# Side-chain swaps in a nanobody against a YgiT-type zinc finger protein

A leucine flanked by a nearby pair of cysteines, in a loop at the very start of the chain, marked this binding site. The target was a YgiT-type zinc finger domain-containing protein from Ignavibacteria, possibly one domain of it, and the binder was a nanobody. All structures were modelled, and every verdict on binding came from prediction rather than measurement.

Target sequence: MECLKCYNDMYLHYVELKIEREDYNLELKKIPGYVCTECKETYIEEDEMSKIFETVEGLDKNINNIKQKKL

Starting nanobody: QVQLQESGGGLVQSGGSLRLSCAASRNIRDFTHFGWYRQAPGNQRELVASINSGDGTHYVDSVKGRFTISRDIAENTVYLQMNSLNPEDTAVYYCKGLIPYGSVSIEYWGKGTQVTVSS

Backbone model:
């Protein structure tokens, strides 16, 4: 399957996903993804991202609830 | 949730034309790239054409001059105009979109639309 940026082959490998949020940074290691052999662009399929979205959404919600406590 | 939905496939005679549509449930300006891929029976899915956020396009040699990828922001849709079709173009055609997220991009695929070209 070809990369949309440089049109070279992609291969399935483990990638690192880094997400910067207002109140935290999240680093996930060894996520299955596709890596371009030439430009090294990394893609994760939507199905695999769905659990990551749920995790981030839950963290944001819980942190916002914590922040509602008056000091 | 992002969804891509292809339409416009069907049966067409050799030399004919079809236009495929890929409707997005999210503003197509949020995608850095769209691509059309195809998969014929017994083959791997292969890139056909791509378009980037600046309307730069790429085509594989087998479709150059016959196929045109385009996008319409107002209709929130990506198109593949296919002219001078031949039986070797018979395949399921898939739309793919990329959205940046953190240190990676997320791949979104449509479910595909069948194109059958009779001799």

Residues are numbered sequentially along each chain, without an antibody scheme. At the start, the nanobody's framework, CDR1 and CDR2 met the target's first loop, around that leucine, L4. CDR3 paired backbone to backbone with the target strand at T42 and I44 and reached the helix bearing M49 and F53. Each trial swapped nanobody residues in the baseline, the best design up to that point. Target residues are labelled as such below.

Trial 1. H33→M + Y101→I changed a CDR1 histidine resting on target L4 and a CDR3 tyrosine lying against target I19, M49 and F53. Computed binding went down sharply. The variant could not be placed on the target with confidence, so its contacts were unknown. Isoleucine may have been too short to cover the tyrosine's hydrophobic patch, but either swap could have been responsible.

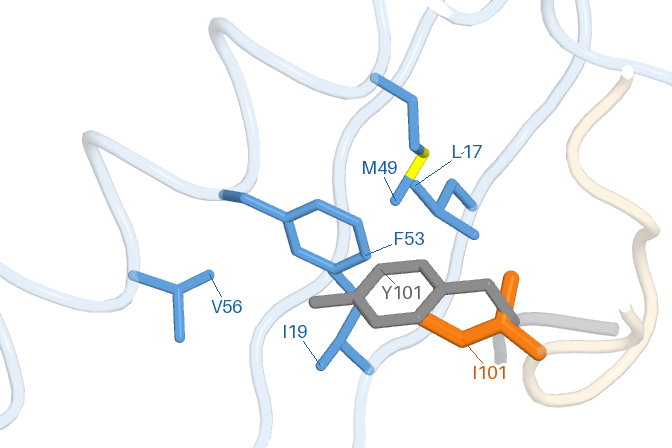
Y101→I beside target L17, I19, M49 and F53, with the old side chain gray, the new one orange and target residues blue. Each close-up shows one of several predicted models, with close polar atoms joined by dashes; the discussion ignores those that don't recur across predictions.

Trial 2. G35→R replaced a CDR1 glycine that only grazed target L4. The result was a large drop in computed binding, again with no reliable model of the complex. A glycine can leave room for a partner's side chain, and arginine probably crowded the space occupied by the target's loop.

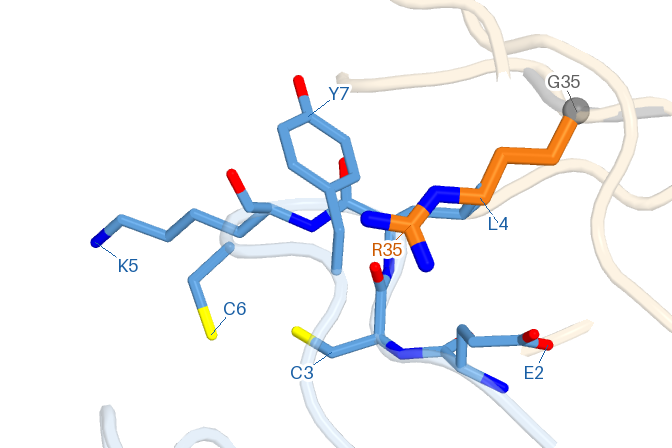
G35→R, laid onto the earlier design's pose, near target E2, L4, K5 and Y7.

Trial 3. H58→R altered a CDR2 residue that lay against target Y7. Computed binding went up, and this variant became the baseline. The arginine kept that packing, hydrogen-bonded to the backbone of target C6 and used its own backbone to bond with target Y7. Nanobody L47 and S50 also gained contact with target L4, although Y37 lost it. A longer, more flexible side chain may have let the loop settle better.

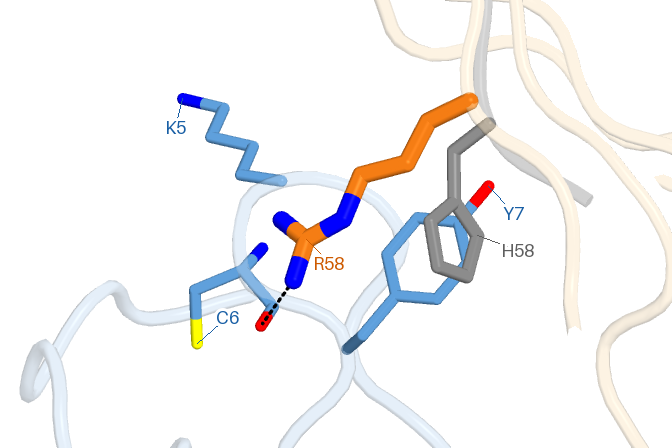
H58→R with target K5, C6 and Y7.

Trial 4. L98→F enlarged a CDR3 leucine that touched target L4, K5 and Y43. Computed binding fell steeply. The phenylalanine still met target L4 and Y43, but framework residues Y37 and L47 lost their hydrogen bonds to target E2, and Y37 left target M1. The ring was probably too bulky and displaced the start of the target chain.

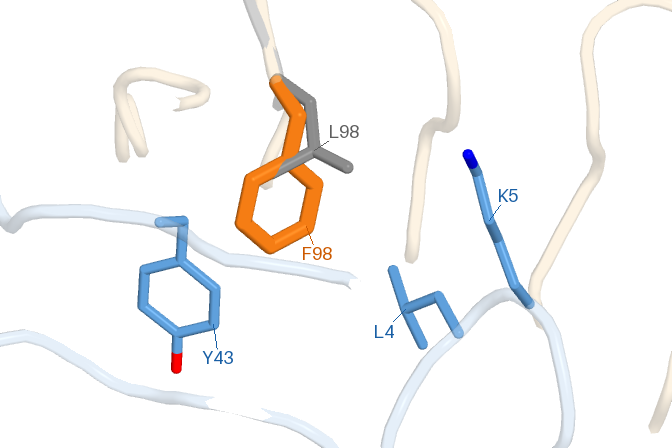
L98→F with target L4, K5 and Y43.

Trial 5. P100→R + E107→M changed CDR3. The proline had no lasting contact, while the glutamate lay on target Y43 and E45 and paired its backbone with target I44 and E46. Computed binding rose, and both swaps were carried forward. M107 preserved those contacts, added packing on target Y34 and removed a negative charge from beside target E45. R100 found no consistent partner in this model. That made methionine the likelier contributor, though neither swap was tested alone.

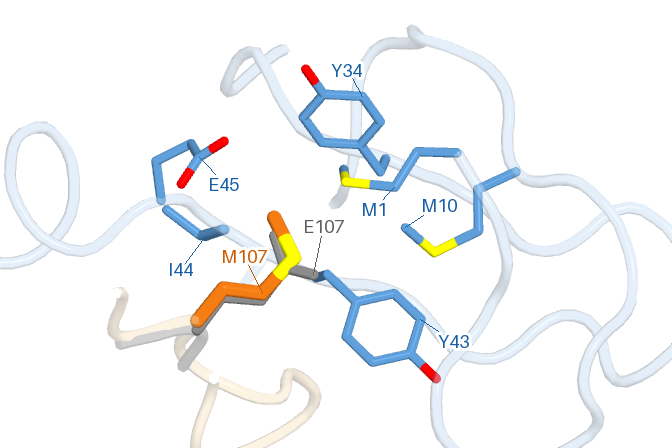
E107→M with target Y34, Y43, I44 and E45.

Trial 6. T32→I + Y108→F replaced a CDR1 threonine that brushed target K5 and a CDR3 tyrosine resting on target E46. Computed binding went down by a wide margin. F108 kept its contact, I32 had no regular partner, and the framework's hydrogen bonds to target E2 disappeared. The local contacts did not explain that distant loss or show which swap caused it.

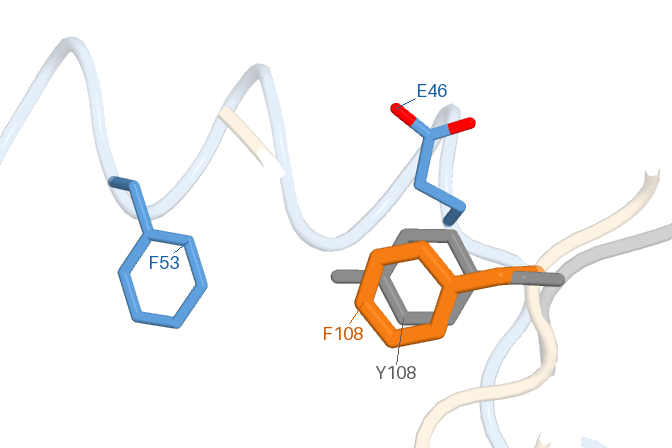
Y108→F with target E46 and F53.

Trial 7. I106→F + M107→Y put aromatic rings at adjacent CDR3 positions. The isoleucine had touched target E46, M49 and F53, and the methionine had covered target Y34, Y43 and E45. A large fall in computed binding followed, and no trustworthy pose emerged. Backbone pairing holds this stretch close to the target, so there may have been too little room for one or both rings.

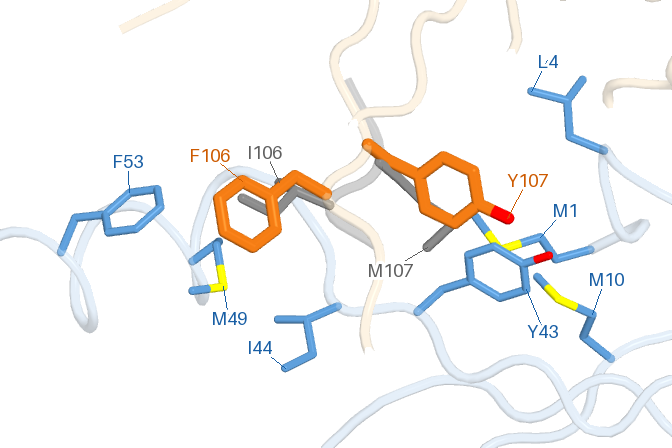
I106→F + M107→Y with target Y43, I44, M49 and F53.

Trial 8. I106→M changed only the isoleucine lying against target E46, M49 and F53. Computed binding dropped sharply. Methionine still reached target M49 and F53 but no longer touched target E46. Being hydrophobic was evidently not enough. Isoleucine's compact, branched shape, which also favors an extended backbone, probably suited this spot better than a flexible chain or a ring.

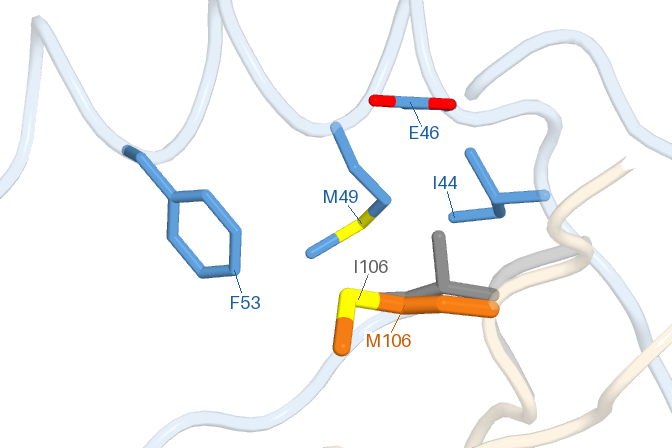
I106→M with target I44, E46, M49 and F53.

Trial 9. K96→E + G102→S reversed the charge of a CDR3 lysine resting on target L4 and added a side chain to a glycine that skimmed target K18. Computed binding went up, and the pair entered the baseline. S102 hydrogen-bonded to the backbone of target K18, E96 hardly reached target L4, and nanobody Y37 regained target M1. The new hydrogen bond or a less crowded loop could have helped, but their effects were not separated.

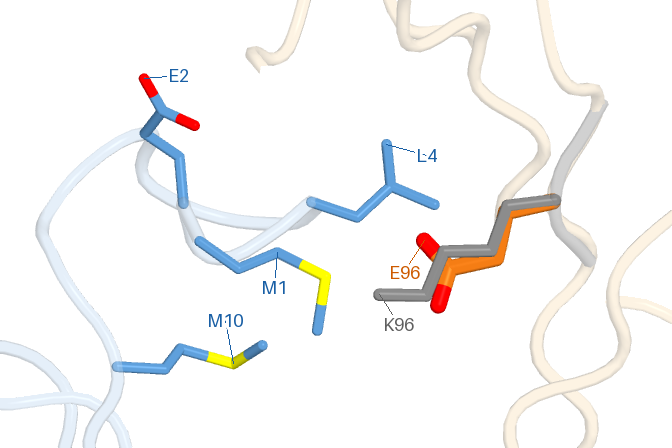
K96→E with target M1, E2, L4 and M10.

Trial 10. F34→Y + S105→D changed a CDR1 residue at the fringe of target L4 and a CDR3 serine that touched target Y43 and paired its backbone with target T42 and I44. Computed binding stayed about level, so the baseline stood. Nanobody Y34 remained peripheral. D105 kept the pairing and formed a salt bridge with target K5, but it also sat near target E41, so attraction and repulsion may have cancelled.

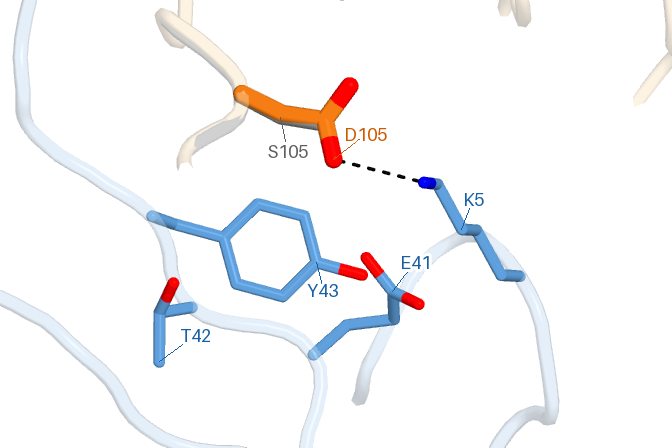
S105→D with target K5, E41, T42 and Y43.

Trial 11. H33→F + Y108→W enlarged the rings lying on target L4 and K5 and on target E46, respectively. Computed binding went down. Both new residues kept the same partners, and nanobody Y37 gained contact with target L4, so the contacts offered no clear reason for the decline.

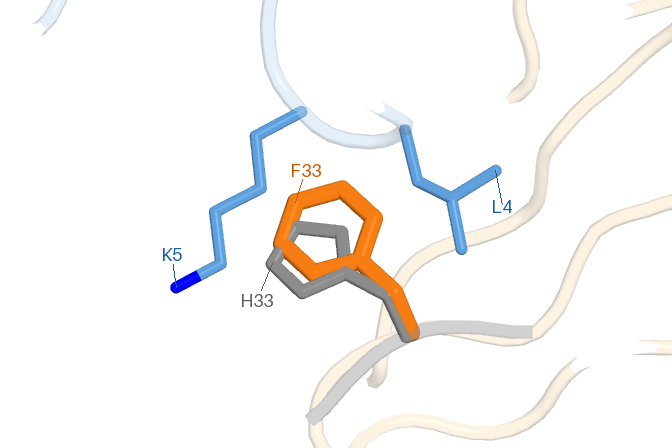
H33→F with target L4 and K5.

Trial 12. Y101→R replaced the tyrosine that now spanned target L17, I19, M49 and F53. Computed binding went down heavily. Of those partners, arginine retained only target F53. This single swap suggested that the hydrophobic patch between strand and helix needed a broad, uncharged surface, which would also fit the result with isoleucine in trial 1.

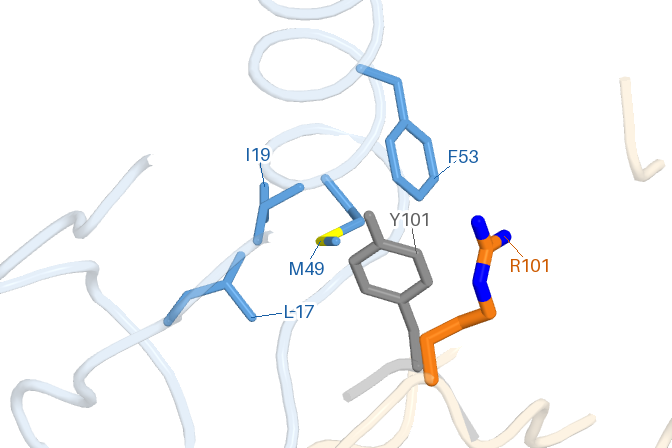
Y101→R with target L17, I19, M49 and F53.

Trial 13. G35→N + R58→P changed the glycine next to target L4 and the arginine bonded to target C6 and Y7. The loss of computed binding was large. N35 scarcely met target L4, and P58 packed on target Y7 without the hydrogen bonds. Nanobody H33 lost target L4, and Y37 lost target M1 and E2. Crowding at position 35 or proline's constrained backbone could each have unsettled the loop.

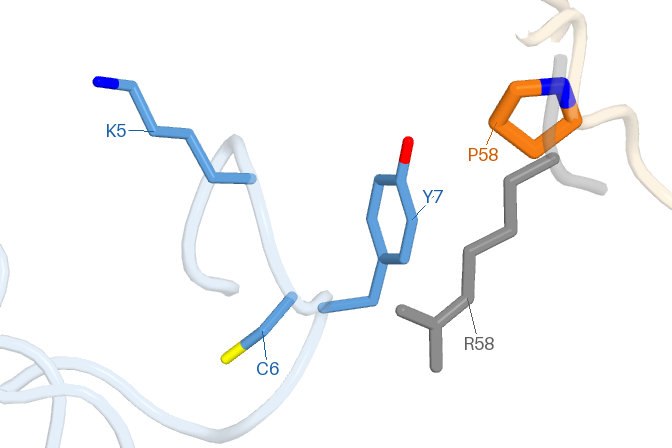
R58→P with target K5, C6 and Y7.

Trial 14. R58→M + Y108→M replaced the same arginine, at target C6 and Y7, and the tyrosine on target E46. Computed binding hardly moved, and neither swap was kept. The methionines packed on target Y7 and E46, respectively, while the arginine's hydrogen bonds and nanobody S50's contacts with target Y7 vanished. Unless one swap offset the other, those bonds were dispensable, and a long, flexible side chain at position 58 was enough.

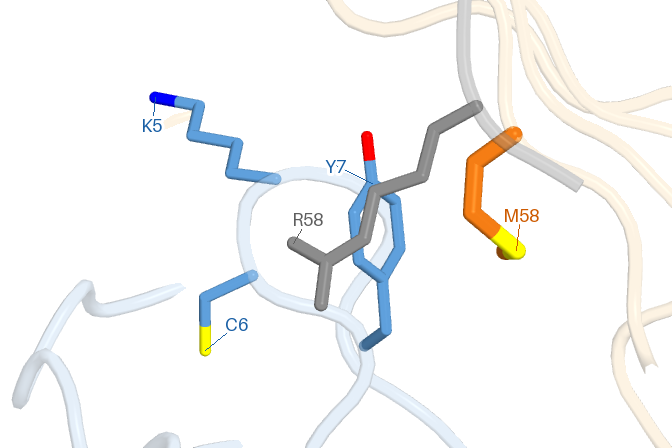
R58→M with target K5, C6 and Y7.

Trial 15. L98→F + Y108→T changed the leucine between target L4 and Y43 and the tyrosine against target E46. Computed binding fell a long way. Both positions kept their partners, but nanobody Y37 lost target M1 and S50 lost target Y7, while the nanobody's N terminus reached target E46. L98→F had done comparable harm alone in trial 4, so it was the likely cause, leaving the threonine's effect uncertain.

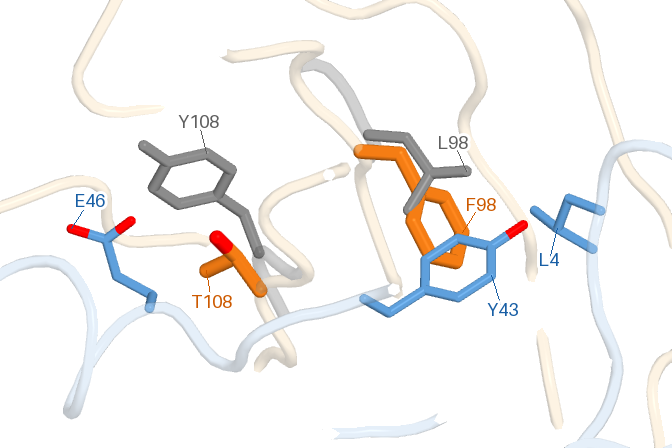
L98→F + Y108→T with target L4, Y43 and E46.

Trial 16. F34→V + Y59→N shrank CDR1 and CDR2 residues that only brushed target L4 and Y7, respectively. Computed binding was essentially unchanged, as was the baseline. The replacements stayed just as marginal, which suggested that neither side chain contributed much to the interface.

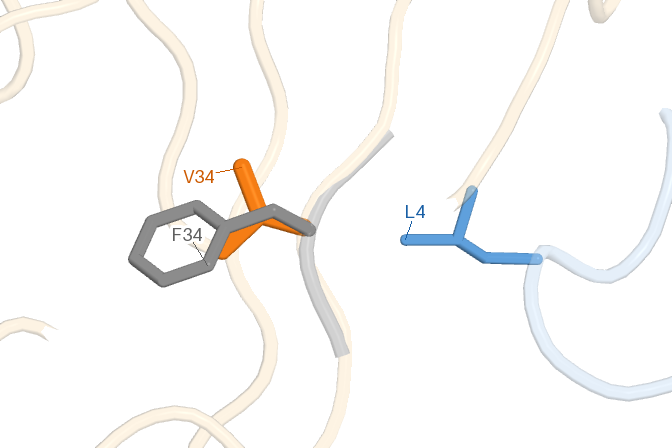
F34→V with target L4.

Trial 17. S103→N + M107→N replaced a CDR3 serine hydrogen-bonded to target E16 and T42 and the methionine on target Y34, Y43 and E45. Computed binding went down steeply. N103 bonded to the backbone of target E16 and K18 but lost target T42. N107 kept the backbone pairing and bonded to target E45, yet left both target tyrosines. The added polar contacts probably could not repay the lost packing, although position 103 may have shared the blame.

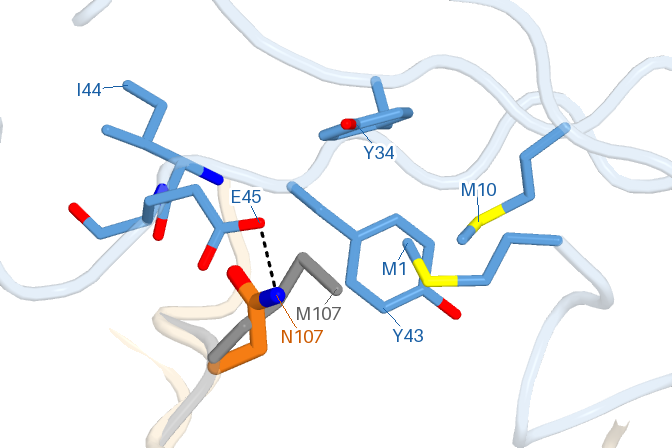
M107→N with target Y34, Y43, I44 and E45.

Trial 18. G35→K + S103→Y put large side chains on the glycine by target L4 and the serine between target E16 and T42. Computed binding suffered a large drop. K35 packed on target L4 and bonded to the backbone of target E2, while nanobody Y37 lost target M1 and E2. Y103 contacted target E16, L17 and K18 but gave up target T42. Crowding at position 35 would fit the earlier swaps there, though the tyrosine could also have contributed.

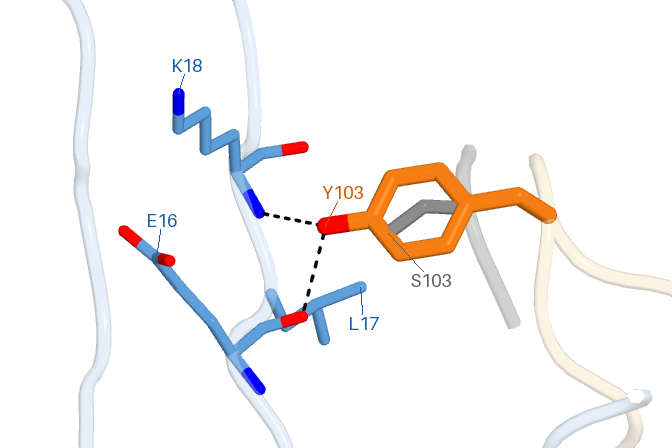
S103→Y with target E16, L17 and K18.

Trial 19. Y59→L + S105→A changed the tyrosine at the edge of target Y7 and the serine paired with target T42 and I44. Computed binding held steady, and the baseline was retained. L59 remained marginal, while A105 preserved the pairing and the contact with target Y43. As in trial 10, position 105 seemed to work mainly through its backbone.

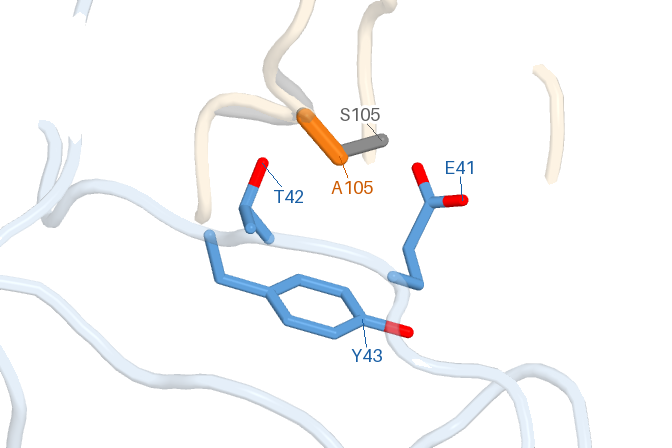
S105→A with target E41, T42 and Y43.

The best design overall came from trial 9 and carried H58→R + K96→E + P100→R + G102→S + E107→M. Its computed binding was far above that of the starting nanobody, and its interface was predicted with confidence. In this model R100 formed a salt bridge with target E41, a contact not seen when the swap was introduced.

Final nanobody: QVQLQESGGGLVQSGGSLRLSCAASRNIRDFTHFGWYRQAPGNQRELVASINSGDGTRYVDSVKGRFTISRDIAENTVYLQMNSLNPEDTAVYYCEGLIRYSSVSIMYWGKGTQVTVSS

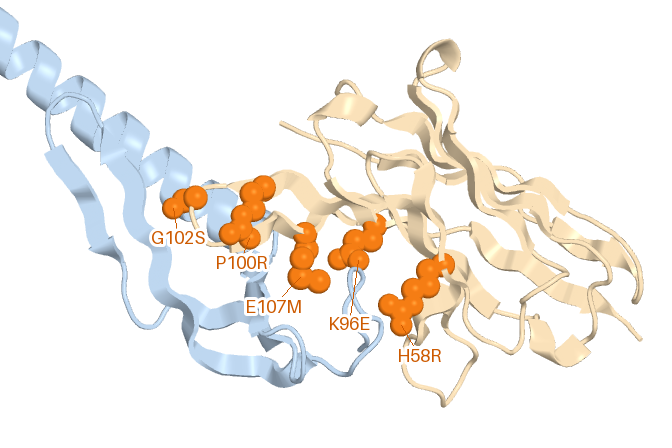
The whole final complex, with the target pale blue, the nanobody pale orange and side chains that differ from the start as orange spheres.

For this target, the predictions favor a CDR3 that pairs its backbone with target T42, I44 and E46 and covers the hydrophobic surfaces on either side. That means tyrosine at nanobody position 101 over target L17, I19, M49 and F53, compact isoleucine at 106 against the helix, and methionine at 107 across target Y34 and Y43, with no acid beside target E45. Serines at 102 and 103 suit the backbone of target K18 and E16. The arginine at 100 and glutamate at 96 belong to the favored design, but their separate value is unknown.

At the target's first loop, the predictions favor glycine at nanobody position 35, leucine at 98, a long, flexible side chain at 58, and framework residues Y37 and L47 left free to bond with target E2. Positions 34, 59 and 105 appear tolerant. They argue against bulk near target L4, a charge at 101, a different shape at 106, and trading established packing for extra hydrogen bonds.